Sequence changes in a nanobody against a GNAT acetyltransferase

The target was a GNAT family acetyltransferase from Bacteroidota: MQAWHGKQVGQLLYEKAIQIARERELEYVWLGVWEENTRALRFYEKNGFSPFDKHIFKLGNDEQTDIMVKKSLK

The starting nanobody, numbered sequentially along its chain: QVQLVESGGGSVQAGGSLRLSCAASGNTKSLLDMGWFRQGPGKEREGVASIKTRGGSTYYTDSVKGRFTISQDNAKNTIYLQMNSLKPEDTAMYFCAGRTFTIQLPLTVELFDYWGRGTQVTVSS

Here is the predicted structure of the unmutated complex.
């Protein structure tokens, strides 16, 4: 397991995020993820997140889109 | 892969100012949140300020509100921490951090996955 860097630790970070959200009694966890980060998007879909919005931003000559996904903790 | 490199640390007298910089390199379009964390002697690392790289929303821990300002220059893939009215209690190693997602927990140390090596800030009375 890579310790502190990169999306290769995604499962561990995901589990910590859910743990913290439950401890704080949140009804939902929502995430924004860059649309080009397809590995992360597939990971969150497998873990019960569903898309609900897009945020589109211009960065110089490029247009970048972030996909918003959420998961109910109930 | 993303790499983060901090600069701008140093020693100042209480009441002084410093500006920290953190340059990101690599797949920087994947970074959705960046922030500053600090660790004082014998203390746990704590969140100081964070910023959404797209949209620019900022978050601050209470002890720095009104004194510190986080900002970004997206063209340079760099965030900054302007630290004014520094106090001895601000003495710490300051770390730049980033993550490839944004989430409703903006200053939670455990949820950042990219880290710089840190830059020391020392405030003498």
């Amino acid at each position: 397991m890579q310790a502190w860097h990169g999306k290769q630790v995604g499962q561990l970070l995901y589990e910590k995020a859910i743990q913290i959200a439950r401890e704080r009694e949140l009804e939902y966890v929502w995430l924004g993820v860059w649309e080009e980060n397809t590995r992360a998007l597939r990971f969150y879909e497998k873990n019960g997140f569903s898309p609900f919005d897009k945020h589109i931003f211009k960065l110089g000559n490029d247009e970048q889109t972030d996909i918003m996904v959420k998961k109910s903790l109930k | 892969q993303v790499q983060l490199v901090e600069s701008g640390g140093g020693s100042v007298q209480a009441g002084g100012s410093l500006r920290l910089s953190c340059a990101a390199s690599g797949n920087t379009k994947s970074l959705l949140d960046m922030g500053w964390f600090r660790q004082g002697p014998g203390k746990e690392r704590e969140g100081v300020a964070s910023i959404k790289t797209r949209g620019g929303s900022t978050y601050y821990t209470d002890s720095v509100k009104g004194r510190f300002t986080i900002s970004q220059d997206n063209a340079k893939n760099t965030i900054y921490l302007q630290m004014n009215s520094l106090k001895p209690e601000d003495t710490a190693m300051y770390f730049c951090a980033g993550r490839t997602f944004t989430i409703q927990l903006p200053l939670t140390v455990e949820l950042f996955d990219y880290w710089g090596r840190g830059t020391q800030v020392t405030v003498s009375s």

All structures and effects on binding were computed predictions, not measurements.

The first mutant combined F101Y and T108V in CDR3. Phe101 had packed on the target's Leu31, and Thr108 had grazed its Ile20 and Arg24. The mutant was likely a better binder than the start and was kept. Tyr101 only brushed the target and Val108 kept the same light contacts, although valine may suit the hydrophobic Ile20 better.

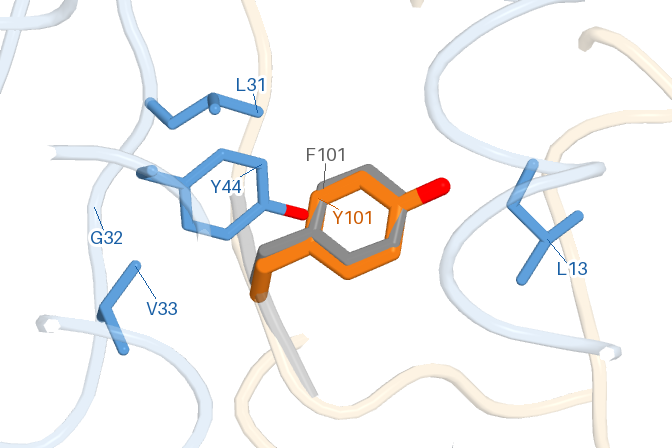
F101Y near target Leu13, Leu31 and Tyr44, with the old side chain gray, the new one orange and target residues blue. Here and below, any dashes link polar atoms that lie close in one sampled model; the text goes by what most predictions agree on, which may be fewer bonds.

Next came Y101R, T102Y, L111F and F112R. Tyr101 and Phe112 had grazed the target's Leu13, Thr102 had hydrogen-bonded to its Gly32 backbone, and Leu111 had packed on its Lys16, Ala17 and Ile20. These changes greatly weakened predicted binding. No reliable pose emerged, but added charge and bulk may fit this largely hydrophobic surface poorly.

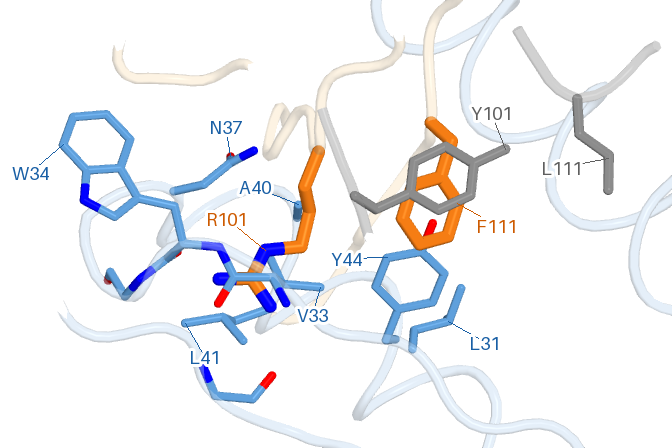
L111F and Y101R laid onto the earlier pose, with target Leu31, Trp34 and Tyr44.

G55S in CDR2 was paired with Y101F. Gly55 had brushed the target's Phe57, and Tyr101 its Gly32 and Tyr44. With these introduced, binding was expected to stay about the same, and neither was kept. Ser55 still brushed Phe57, while Phe101 returned to Leu31, suggesting that the tyrosine hydroxyl mattered little.

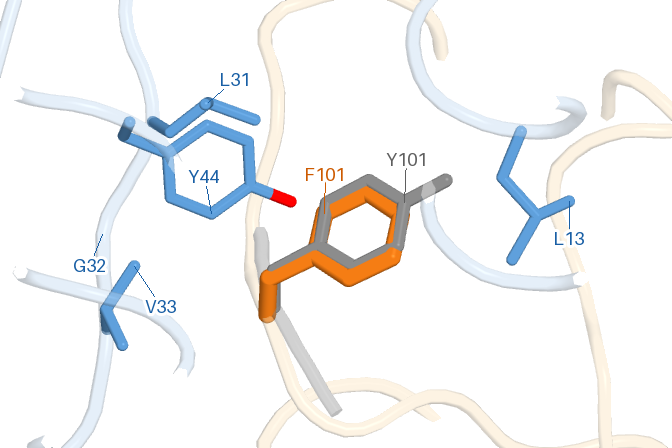
Y101F near target Leu13, Leu31 and Tyr44.

R54I and Y101K replaced the lightly touching tyrosine and a CDR2 arginine that had packed on the target's Phe57 and Gln64 and formed a salt bridge with its Asp66. This was likely a far poorer binder than the best design so far. Its pose was uncertain. Isoleucine cannot hydrogen-bond to aspartate, and lysine may have been unwelcome near the target's Leu31.

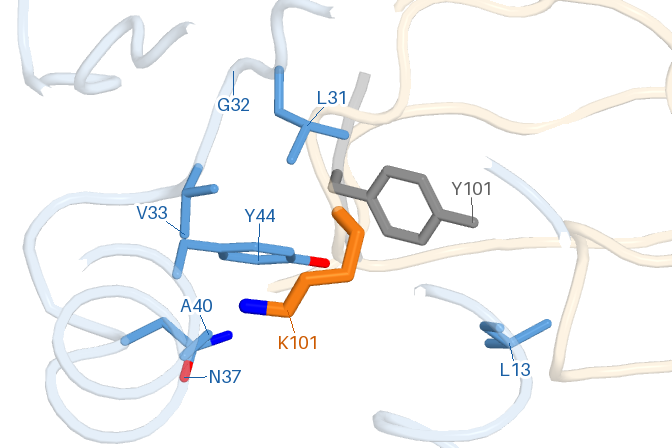
Y101K laid onto the earlier pose, near target Leu13, Leu31 and Tyr44.

R54T and Y101F altered the same two residues. They weakened predicted binding. Thr54 retained the target's Phe57 and Gln64 and hydrogen-bonded to its Asp66, while Phe101 made only glancing contact. Since Y101F had appeared harmless earlier, threonine was probably an inadequate substitute for arginine.

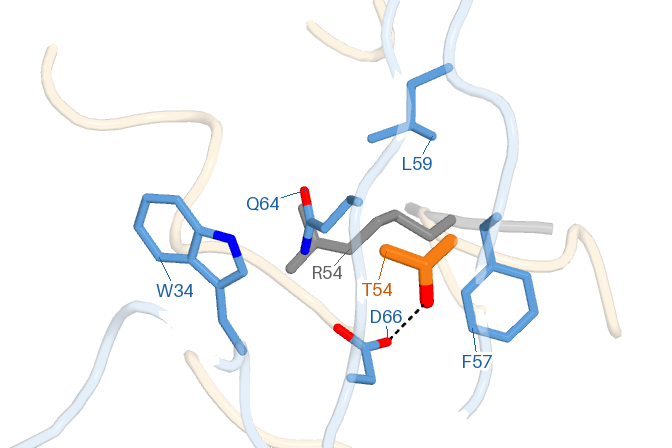
R54T near target Phe57, Gln64 and Asp66.

R54S and D113Q replaced the partner of the target's Asp66 and a CDR3 aspartate resting on its Leu13. Binding was expected to fall sharply. The model found no dependable pose, and serine may have been too small to cover the target's Phe57 while reaching Asp66.

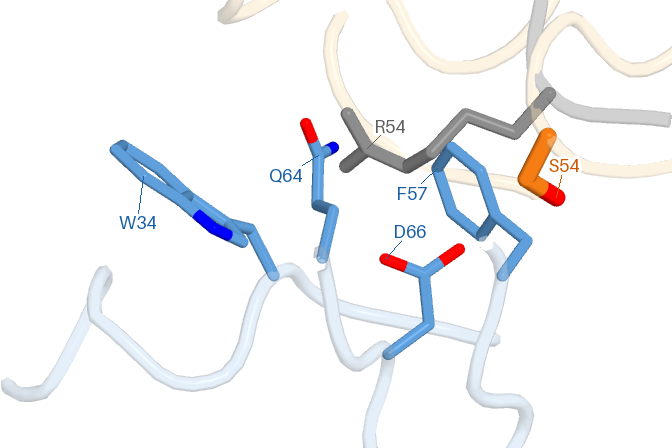
R54S near target Phe57, Gln64 and Asp66.

Q104Y and L105M followed in CDR3. Gln104 had packed on the target's Leu26 and hydrogen-bonded to its Trp30, and Leu105 had lain against its Ile20 and Arg24. The mutant was likely a much poorer binder. It could not be placed reliably, though tyrosine would probably struggle to reproduce the glutamine's hydrogen bonds.

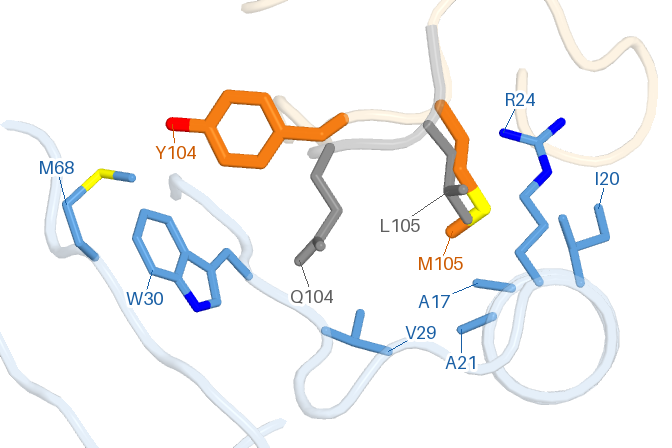
L105M and Q104Y near target Ile20, Arg24 and Trp30.

Y101F was then combined with L105I, again replacing the glancing tyrosine and the leucine on the target's Ile20 and Arg24. The pair strengthened predicted binding and was kept. Phe101 packed on the target's Leu13 and Leu31, Ile105 on its Ala17 and Ile20, and the binder's Val108 settled onto Ile20. Isoleucine's branching probably fitted this hydrophobic helix face more closely.

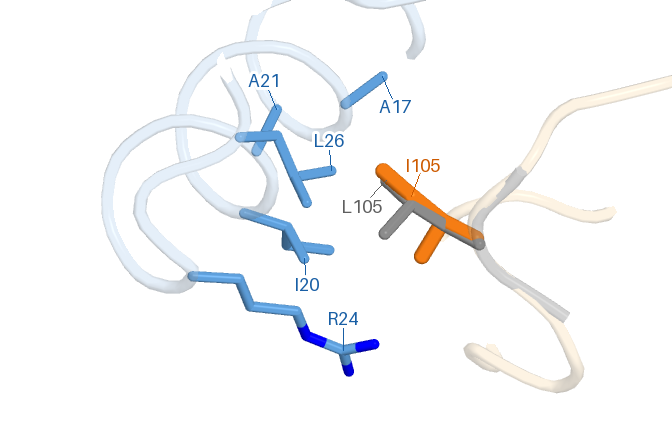
L105I near target Ala17, Ile20 and Arg24.

R54Y and T100S replaced the arginine bridging to the target's Asp66 and a CDR3 threonine skimming its Gly32 and Asn37. Binding was expected to weaken greatly. Tyr54 hydrogen-bonded to the target's Gln64 instead, Ser100 made no lasting contact, and the binder's Ser30 and Leu32 lost their packing on the target's Trp34. Leaving Asp66 without this partner was a plausible cost.

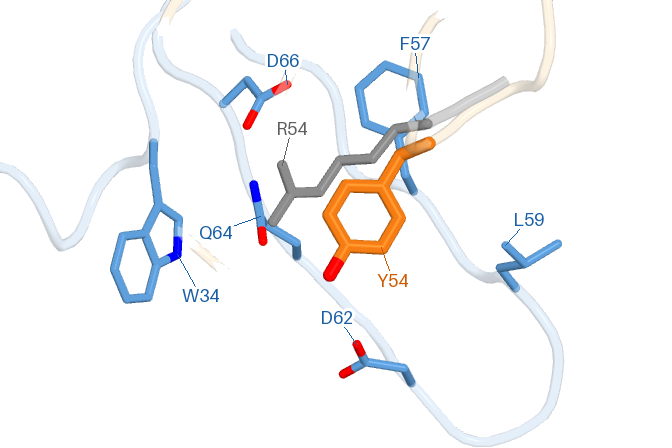
R54Y near target Trp34, Gln64 and Asp66.

L32K and L111Y changed a CDR1 leucine on the target's Val33, Trp34 and Asp66 and a CDR3 leucine on its Leu13, Lys16 and Ala17. This was likely a far poorer binder. Lys32 formed a salt bridge with Asp66 and Tyr111 hydrogen-bonded to the helix backbone, but the pose shifted and CDR1 lost packing on Trp34. The new polar bonds apparently could not repay the lost fit.

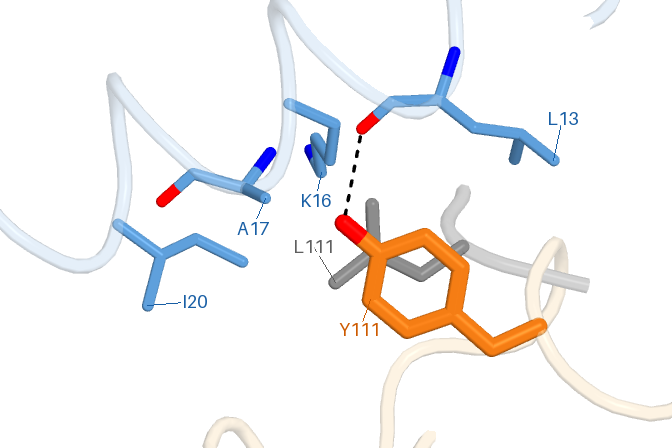
L111Y near target Leu13, Lys16, Ala17 and Ile20.

I103A and D113I replaced CDR3 residues that had packed on the target's Val29 and Leu31 and on its Leu13, respectively. Predicted binding dropped steeply. Ile113 still met Leu13, but Ala103 hardly reached the strand, and the binder's Thr102 and Gln104 lost hydrogen bonds. Alanine probably left hydrophobic space unfilled.

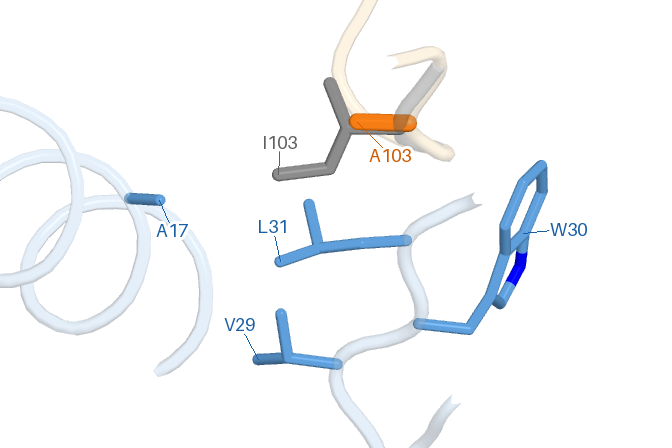
I103A near target Val29, Trp30 and Leu31.

K29I in CDR1 came with D113E. Lys29 had packed on the target's Trp34 and formed a salt bridge with its Asp62, while Asp113 had touched its Leu13. Binding was expected to improve, and both changes were kept. Ile29 packed on the target's Trp34 and Gln64, and Glu113 stayed on Leu13. Hydrophobic packing may have been worth more here than the salt bridge.

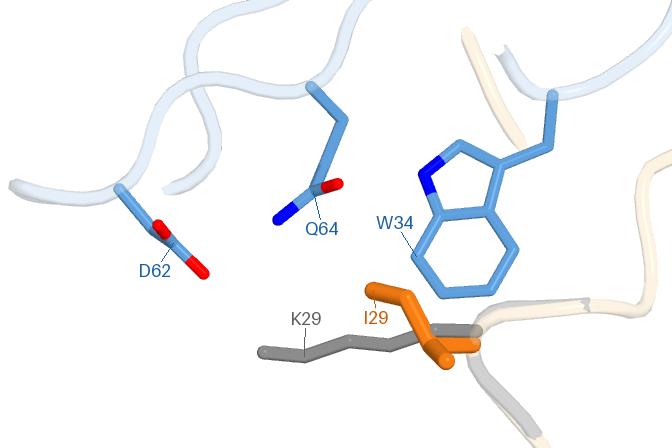
K29I near target Trp34, Asp62 and Gln64.

I29Y, R54Q, I105L and E110D came together. Ile29 had touched the target's Trp34, Arg54 its Asp66, Ile105 its Ala17, Ile20 and Ala21, and Glu110 its Lys16. The mutant was likely much poorer than the best design so far. Without a trustworthy pose, no single change could be blamed.

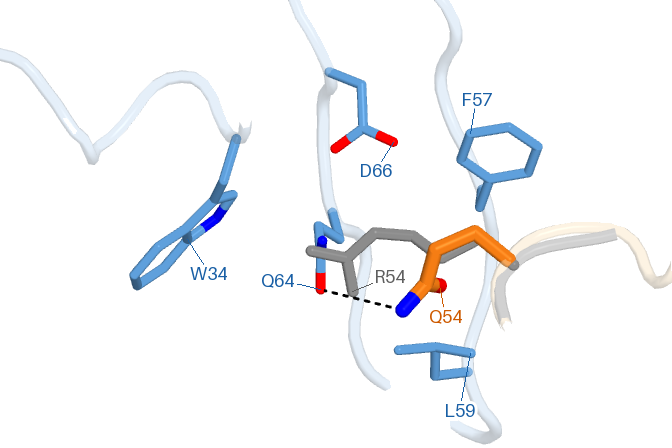
R54Q near target Phe57, Gln64 and Asp66.

Another mutant carried K52N, R54H, G55D and I103M. Lys52 had made no stable contact, Arg54 had bridged to the target's Asp66, Gly55 had grazed its Phe57, and Ile103 had packed on its Val29 and Leu31. The set strengthened predicted binding and was kept.

His54 packed on Phe57 and hydrogen-bonded to Asp66, so a salt bridge was apparently not essential. Met103 spanned the target's Ala17 and Leu31, the binder's Ile29 gained the target's Phe57 and Leu59, and Asn52 and Asp55 had no steady contacts. Broader packing may explain the gain, but no change was tested alone.

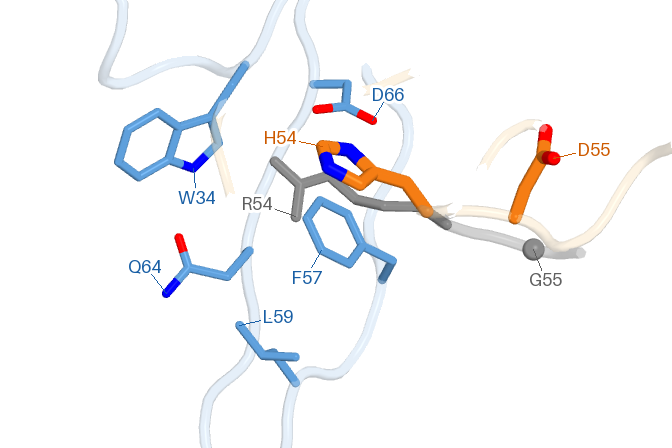
R54H and G55D near target Phe57, Leu59 and Asp66.

S30N and T102V replaced a CDR1 serine grazing the target's Trp34 and the threonine paired backbone to backbone with its Gly32. Binding was expected to weaken greatly. Yet Asn30 packed on Trp34 and Val102 preserved the backbone hydrogen bond, so the contacts did not explain the loss.

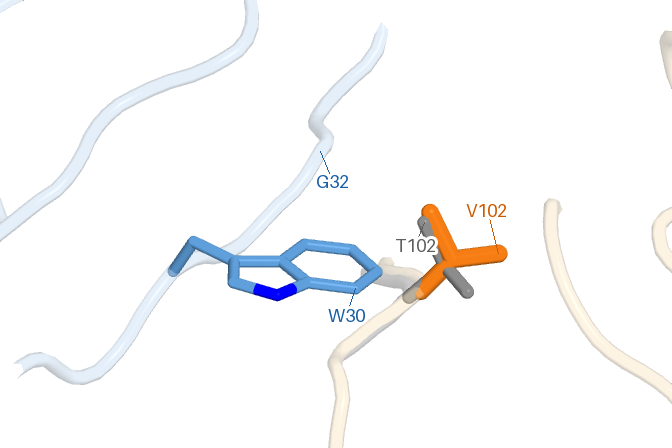
T102V near target Trp30 and Gly32.

I29K, H54R, M103I and I105L restored starting residues. Ile29 had covered the target's Trp34, Phe57, Leu59 and Gln64, His54 had bonded to its Asp66, Met103 had touched its Ala17 and Leu31, and Ile105 its Ile20 and Ala21. The mutant was likely a far poorer binder. Salt bridges to the target's Asp62 and Asp66 returned, but the binder's Lys29 covered less surface, and its Phe101 and Val108 lost packing. Hydrophobic fit again seemed to outweigh charge pairing.

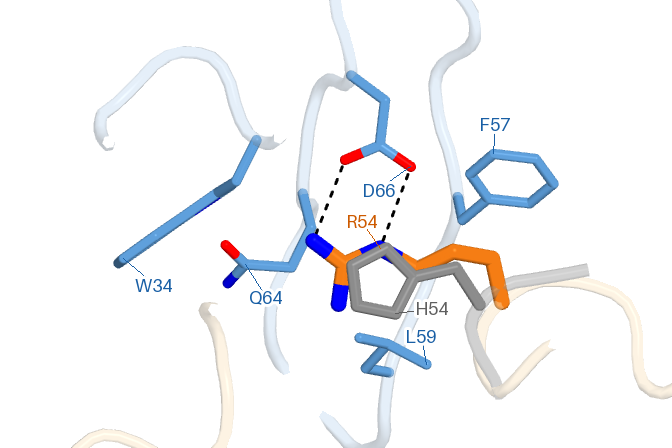
H54R near target Phe57, Gln64 and Asp66.

The best design overall, predicted to bind far better than the start, carried K29I, K52N, R54H, G55D, I103M, L105I, T108V and D113E: QVQLVESGGGSVQAGGSLRLSCAASGNTISLLDMGWFRQGPGKEREGVASINTHDGSTYYTDSVKGRFTISQDNAKNTIYLQMNSLKPEDTAMYFCAGRTFTMQIPLVVELFEYWGRGTQVTVSS

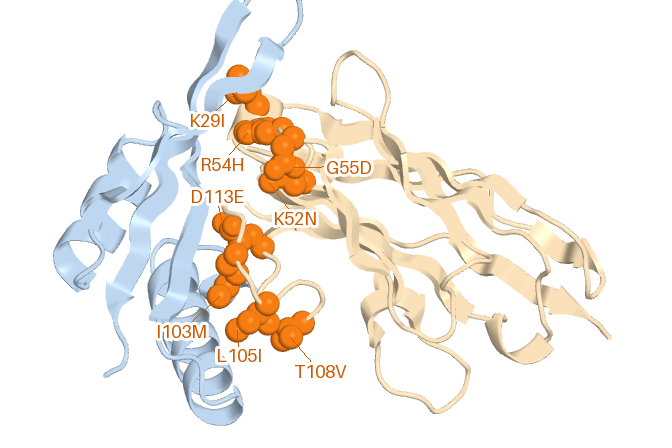
The final complex, with the target pale blue, the binder pale orange and side chains differing from the start as orange spheres.

The predictions favored a hydrophobic CDR3, with Phe101, Met103, Ile105, Val108 and Leu111 covering the target's Leu31 and its helix from Leu13 to Ala21, flanked by the binder's Glu110 and Glu113. Thr102 and Gln104 supplied hydrogen bonds to the target's strand at Gly32 and Trp30. Around the target's Trp34 and Phe57, the favored binder had aliphatic residues at 29 and 32, and histidine or arginine at 54 to both pack and engage the target's Asp66.

Although changes were always tested in groups, the predictions argued against a positive charge at binder position 32 or 101, alanine at 103, aromatic residues at 104 or 111, replacing Thr102, and trading close packing for a salt bridge.